# Editing a minibinder against a Rho termination factor N-terminal domain-containing protein

A tryptophan, the largest of the amino acids, sits in a loop at our target site. Nearby are a short helical stretch carrying an arginine and a methionine, and strands bearing both charged and nonpolar side chains. The target is a Rho termination factor N-terminal domain-containing protein, and the binder is a helical miniprotein of 67 residues.

Target sequence: MKVKNITNGPKGVNSVDGPVEIPAGETVEVEMTDAEVASSKRMKWFEFSGSASADAGEPKLDRDDLKKQADELGLEYPGNISNVKLKEMIDAKLAS

Starting binder: GPSPEEVAEEAARLAKERGIVAGINYIGMYMMDNLTKEQATAMYEKYKDKFSEKFQERLRYAIEDLQ

Here is the predicted structure of the unmutated complex.
């Protein structure tokens, strides 16, 4: 799982192999349980991408759901777009 | 829920037992859930002597990012 520190100072996460400190603005690949991901998400210091460790409960991206969301937002995308790219477009539109 | 003093003491305990990351995230979550930035700063100044210099530095960064 990739974890980006979106703040202006160092912030830490608890990986399965112990604590990992992420410098400001940097992305680090770490293995985290679902519980640690959920706890860290509450802080709103991080952007998370990729899959969590074996205990991950994060739902797999559903292409049909992603297309439905994109269509409701009026987005245009190529038919061969990846699920990850499509999700990024959706999230960017919702943030604007 | 726990008082600010109890939260500061537990954060210091976690930092010693599990490391700075655990302690910072515990007290940072309390501050984000319950306090304004001004209140979190006051709490930090009141209890900072419970923490190492590195912990203090990291906690200041966490407080800076509060709303």
């Amino acid at each position: 799982m990739k974890v980006k520190n979106i703040t202006n100072g160092p912030k830490g996460v608890n990986s399965v192999d112990g604590p990992v400190e992420i410098p400001a603005g940097e992305t680090v690949e770490v293995e985290m349980t679902d519980a640690e991901v959920a706890s860290s998400k509450r802080m709103k210091w991080f952007e998370f991408s990729g899959s969590a460790s074996a205990d991950a409960g994060e739902p797999k991206l559903d292409r049909d759901d992603l297309k439905k969301q994109a269509d409701e937002l009026g987005l245009e995308y190529p038919g061969n777009i990846s699920n990850v790219k499509l999700k990024e477009m959706i999230d960017a539109k919702l943030a604007s | 829920g726990p008082s600010p003093e109890e939260v500061a003491e537990e954060a210091a305990r976690l930092a010693k037992e599990r490391g700075i990351v655990a302690g910072i995230n515990y007290i940072g979550m309390y501050m984000m859930d319950n306090l304004t930035k001004e209140q979190a700063t006051a709490m930090y100044e009141k209890y900072k002597d419970k923490f190492s210099e590195k912990f203090q530095e990291r906690l200041r960064y966490a407080i800076e990012d509060l709303q």

All the structures and binding effects described here are computed, and none has been measured.

The binder starts with two helices against the target. On helix 2, Val21 rests on the target's strands, Met29 and Met32 touch target Met43, and Asp33 forms a salt bridge with target Arg42. On helix 4, Ala62 meets the tryptophan, Trp45, while Arg58 and Asp65 pair with target Glu21 and Lys11.

Each variant carries swaps chosen by a script and is compared with the parent sequence, meaning the best design so far.

## Q67N

What happens when the binder's C-terminal glutamine is shortened to asparagine?

Result: The swap is predicted to be tolerated, with about the same binding. Neither amide keeps a steady hold on the target from this loop position, so the parent sequence stays.

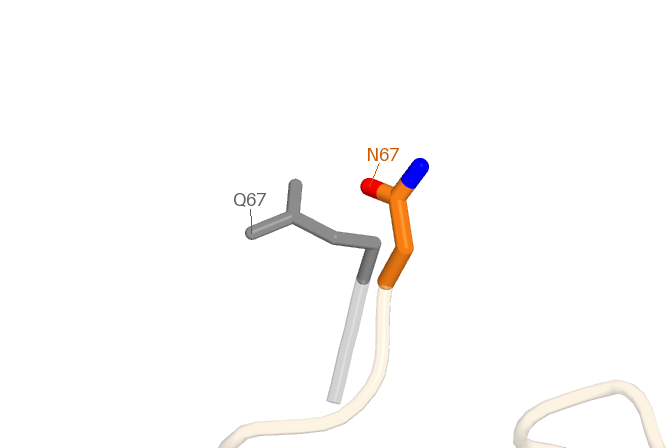
Q67N, with no target residue near enough to draw; close-ups show old side chains in gray, new ones in orange and target residues in blue. Dashes in these pictures mark polar contacts in a single prediction; the text goes by what most predictions agree on, which may be fewer bonds.

## M29E and D65Y

How does the binder fare with glutamate at 29 and tyrosine at 65?

Result: The pair is predicted to be severely damaging and is dropped. No reliable bound structure emerges. In the parent sequence, Met29 lies against target Arg42 and Met43, and Asp65 touches Thr7 and pairs with Lys11. One swap puts charge into a largely nonpolar contact and the other removes a salt bridge, so either could be responsible.

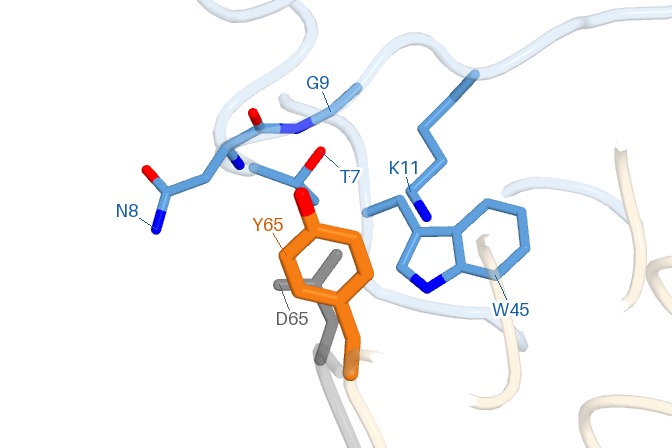
D65Y beside target Thr7, Asn8, Gly9, Lys11 and Trp45.

## A62K and D65Q

What do lysine at 62 and glutamine at 65 do to helix 4?

Result: Predicted binding weakens sharply, and the variant is discarded. The model cannot place it with confidence. A long, positive side chain replaces the alanine against target Trp45, while the negative partner of target Lys11 disappears. Crowding and charge repulsion are both plausible causes.

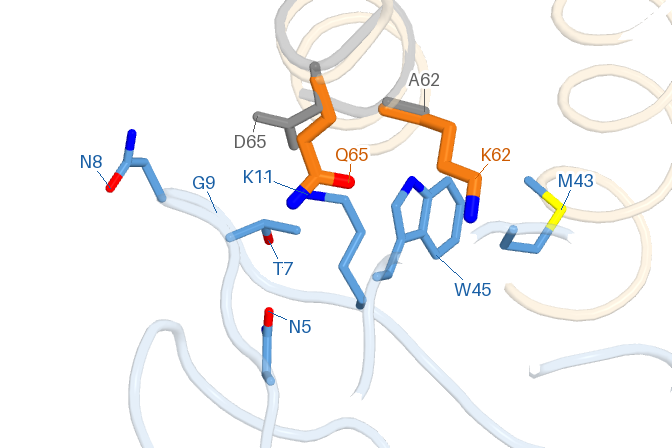
A62K and D65Q laid onto the earlier pose, with target Lys11, Met43, Trp45 and their neighbors.

## G28A and A62V

What comes of enlarging two small residues, Gly28 to alanine and Ala62 to valine?

Result: These swaps are predicted to be advantageous, and both enter the parent sequence. Gly28 only grazes target Met43, whereas Ala28 reaches Trp45. Val62 keeps its contact with Trp45 and adds Lys11, and binder Asn25 now touches Met43. Small nonpolar additions probably fill space around the tryptophan ring, though this variant cannot divide the credit.

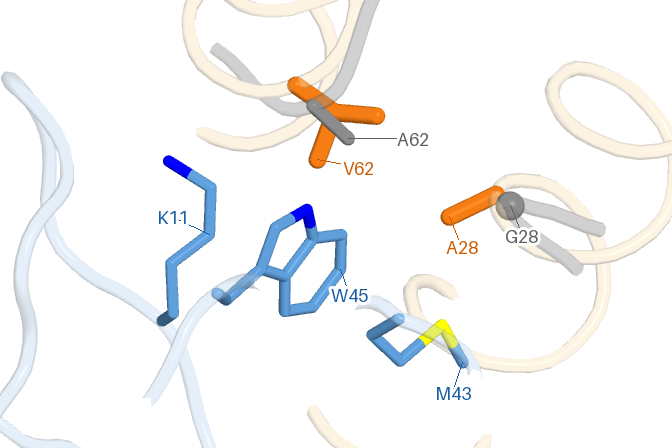
G28A and A62V near target Lys11, Met43 and Trp45.

## M32A

What if Met32 on helix 2 is cut back to alanine?

Result: The swap is predicted to strengthen binding and is carried forward. Alanine still touches target Met43, but contacts shift farther along the helix. Binder Val21 leaves Gly12 and Val13 for Glu21, and binder Asn25 moves its hydrogen bond from the backbone of Gly12 to that of Val13. The smaller side chain may let the helix settle differently.

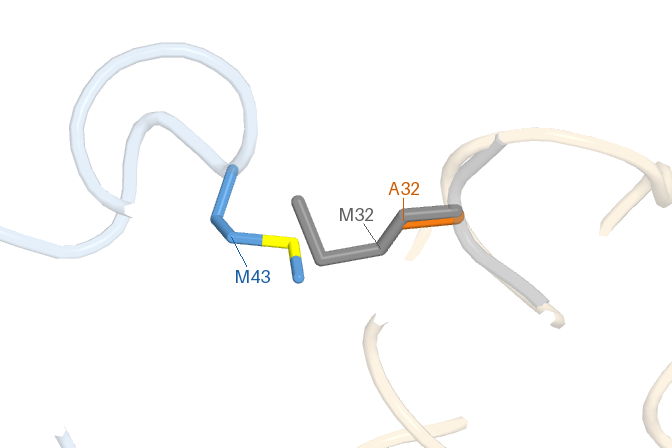
M32A beside target Met43, with the old binder laid onto the new pose.

## V21T, M29Q and R58K

How do threonine at 21, glutamine at 29 and lysine at 58 behave together?

Result: Binding is predicted to strengthen, so all three join the parent sequence. Threonine, shaped like valine but with a hydroxyl, keeps target Pro19 and Glu21 and adds Val20. Gln29 holds on to Met43 but gives up the Ser39 contact that Met29 has by this stage. Lys58 preserves the salt bridge to Glu21 without arginine's packing on Pro10, and binder Tyr61 gains target Asn8. No single swap can claim the improvement.

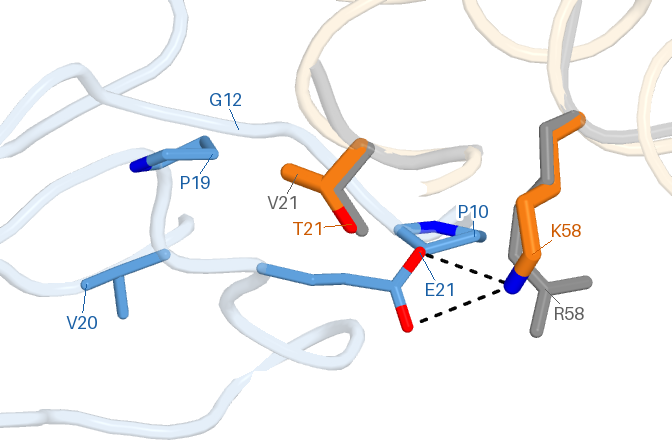
V21T and R58K with target Pro10, Gly12, Pro19, Val20 and Glu21, the old binder laid onto the new pose.

## Q29M and A32E

What follows from restoring methionine at 29 and placing glutamate at 32?

Result: The combination is predicted to be highly damaging and is not kept. It yields no trustworthy complex. Both positions touch target Met43 in the parent sequence. Because Met29 works alongside Ala32 in an earlier design, suspicion falls on Glu32, which brings bulk and charge to a nonpolar contact.

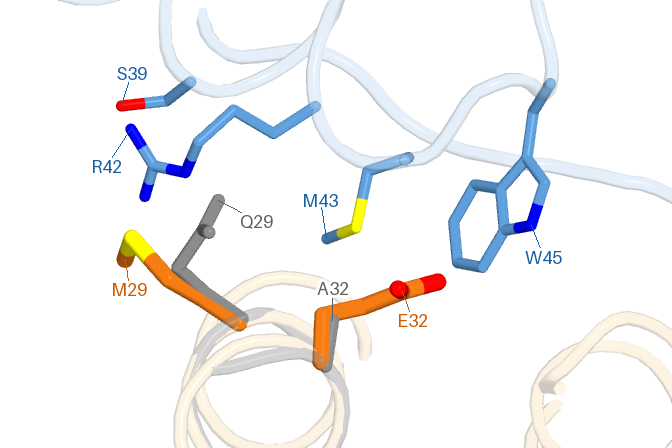
Q29M and A32E laid onto the earlier pose, near target Ser39, Arg42, Met43 and Trp45.

## A28L and K58Y

How does the interface respond to leucine at 28 and tyrosine at 58?

Result: The pair is predicted to weaken binding, leaving the parent sequence unchanged. Leu28 presses on target Trp45, which Ala28 now only brushes. Tyr58 lies against Pro10, Lys11 and Glu21 but cannot form a salt bridge. Meanwhile binder Thr21 loses Glu21 and binder Gln29 loses Met43, suggesting that the added bulk displaces helix 2.

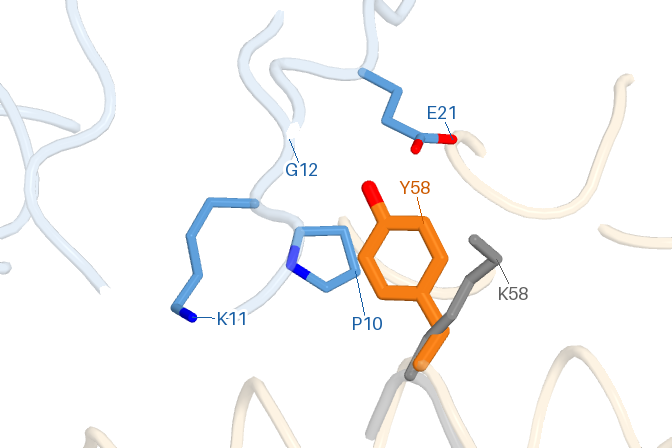
K58Y among target Pro10, Lys11, Gly12 and Glu21.

## K58S

What does a small, neutral serine do in place of Lys58?

Result: Serine is predicted to be tolerated, with no clear gain or loss, and Lys58 stays. The salt bridge to target Glu21 vanishes, and serine barely reaches that residue or Pro10. The bridge therefore seems dispensable, perhaps because water competes for both charges. Its loss alone is unlikely to explain the previous variant.

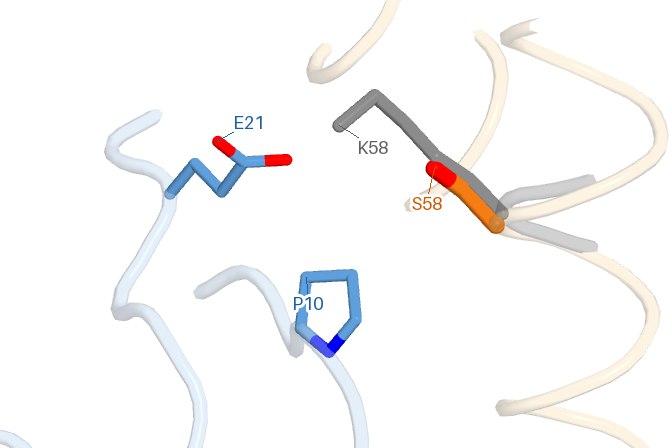
K58S near target Pro10 and Glu21.

## A28G

What happens when Ala28 alone returns to glycine?

Result: The reversal is predicted to be damaging, so alanine remains. Ala28 lightly touches target Met43 and Trp45, while glycine only skims Met43. Binder Tyr61 also loses target Asn8. Alanine's methyl group may help both by filling space near the tryptophan and by steadying the helix, which glycine tends to loosen.

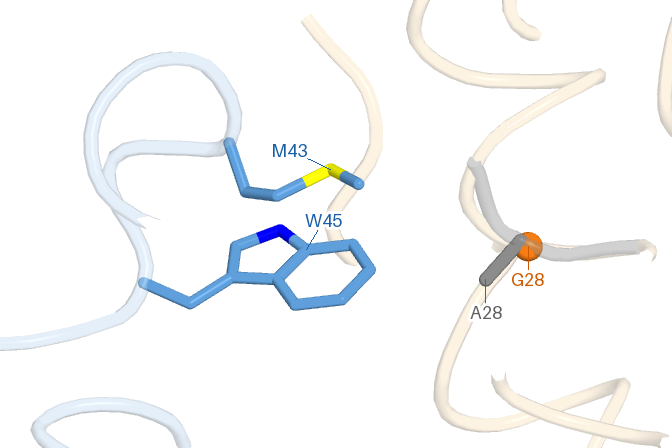
A28G beside target Met43 and Trp45.

## A22S and D33N

What is the effect of serine at 22 together with asparagine at 33?

Result: Weaker binding is predicted, and neither swap is retained. Ala22 sits against target Pro19, but the more polar serine hardly touches it. Asn33 replaces the salt bridge to target Arg42 with a hydrogen bond from a neutral side chain. Either change could account for the decline.

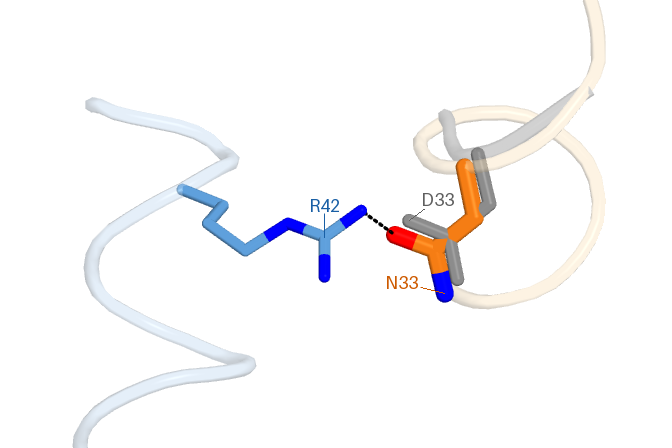
D33N facing target Arg42.

## A22I and V62L

How do the larger nonpolar residues isoleucine at 22 and leucine at 62 fare?

Result: They are predicted to weaken binding greatly and are set aside. The binder finds no dependable placement. Ala22 and Val62 already touch target Pro19 and Trp45, respectively, so one or both replacements may simply be too large.

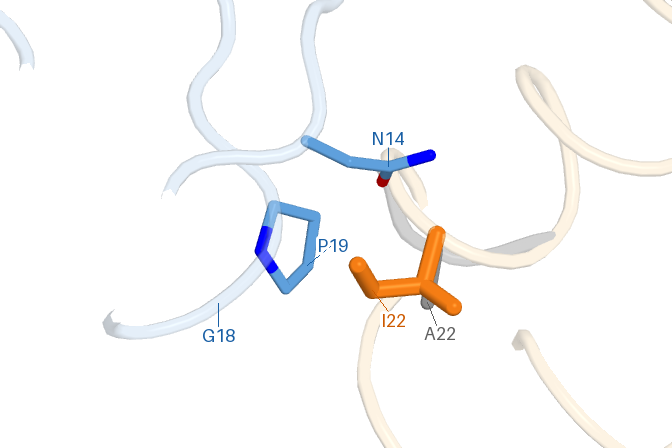
A22I laid onto the earlier pose, near target Asn14, Gly18 and Pro19.

## T21Q

What changes when the binder's Thr21 becomes glutamine?

Result: This swap is predicted to weaken binding, and threonine stays. Glutamine keeps target Pro19 and Glu21 but misses Val20. Binder Ala22 also loses Pro19, and binder Tyr61 loses Asn8. A compact, branched side chain seems to fit this strand better than a long, flexible one.

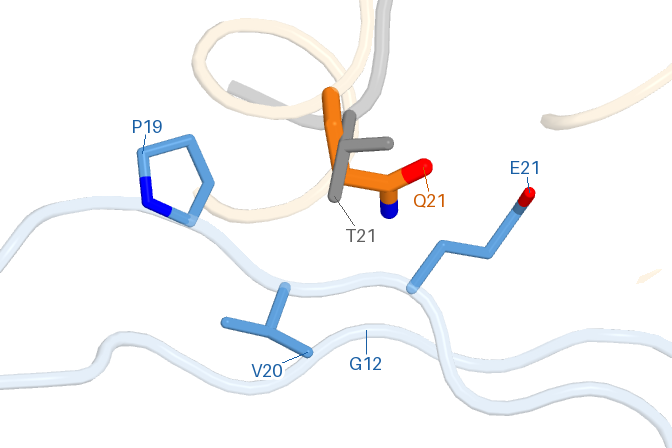
T21Q against target Gly12, Pro19, Val20 and Glu21.

## T21N, K58H and D65Q

What do asparagine at 21, histidine at 58 and glutamine at 65 do in combination?

Result: The trio is predicted to be very damaging and is rejected. No convincing complex forms in the model. The swaps disturb Thr21's fit on the strand, Lys58's salt bridge and a well-connected Asp65. By now that aspartate touches target Thr7, Lys11 and Trp45, pairs with Lys11 and makes a backbone hydrogen bond with Trp45. Every variant replacing it fares badly, although none replaces it alone.

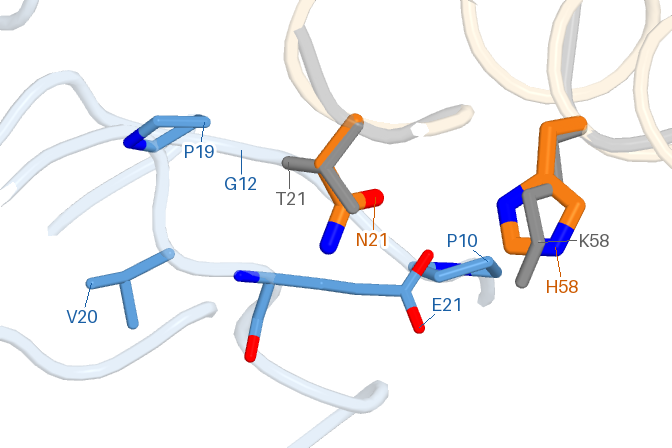
T21N and K58H laid onto the earlier pose, with target Pro10, Gly12, Pro19, Val20 and Glu21.

## A40G, K54E and Q67N

What happens with glycine at 40 in helix 3, glutamate at 54 in helix 4 and asparagine at 67?

Result: The set is predicted to be advantageous and becomes part of the parent sequence. Positions 40 and 54 make no lasting target contact before or after. Gln67, which has come to touch target Lys44 and hydrogen-bond to the backbone of Arg42, gives way to an asparagine that does neither. Binder Ala28 sits more firmly on Trp45, but the contacts do not really explain the gain.

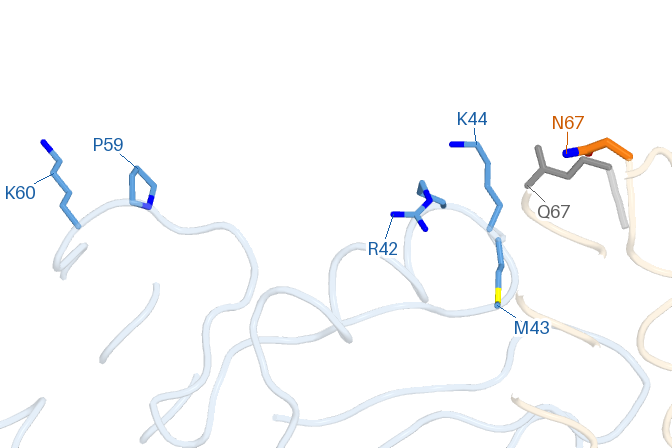
Q67N with target Arg42, Met43, Lys44, Pro59 and Lys60.

## K16R

What if Lys16 on the binder's helix 1 becomes arginine?

Result: Predicted binding is essentially unchanged, so the swap is tolerated but not adopted. Both side chains are positive, and neither steadily contacts the target.

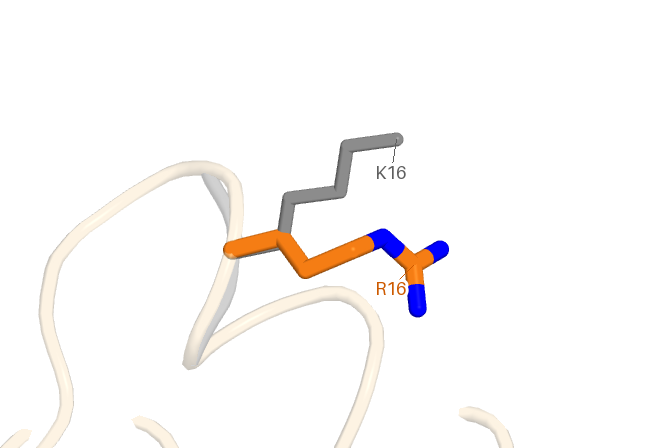
K16R, with no target residue close enough to draw.

## The best design

The best design carries V21T, G28A, M29Q, M32A, A40G, K54E, R58K, A62V and Q67N. It is predicted to bind far better than the starting binder, with a confidently modelled interface.

Final binder: GPSPEEVAEEAARLAKERGITAGINYIAQYMADNLTKEQGTAMYEKYKDKFSEEFQEKLRYVIEDLN

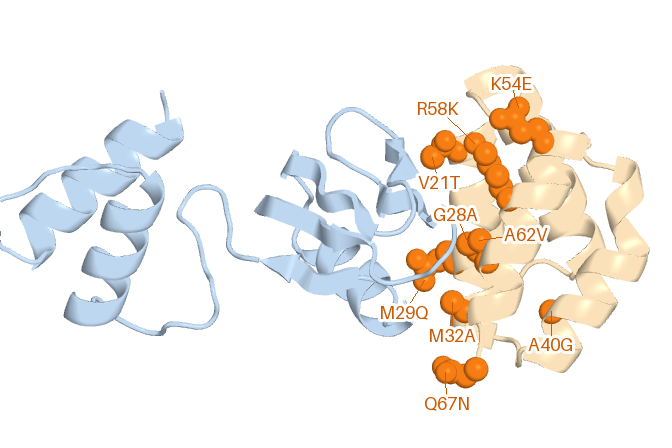
The final complex, with the target in pale blue, the binder in pale orange and side chains that differ from the start as orange spheres.

## What this target wants

The predictions favor modest nonpolar side chains around target Trp45 and Met43: alanine at binder positions 28 and 32, and valine at 62. Ala28 and Ala32 are each supported by a single swap. A neutral glutamine or methionine at 29 also suits Met43.

Along the target's strands, the models favor compact Thr21 and Ala22 against Pro19, with Asn25 hydrogen-bonding to Asn14 and the backbone of Val13. Binder Tyr61 covers Gly9 and Pro10, although neither it nor Asn25 is varied here. Aspartates at 65 and 33 look worth keeping opposite target Lys11 and Arg42, while position 58 accepts lysine or serine.

The predictions argue against glycine at 28, methionine at 32 and glutamine at 21. With less certainty, since these swaps come in combinations, they also argue against extra bulk at 22, 28 or 62, glutamate against Met43, and giving up either aspartate.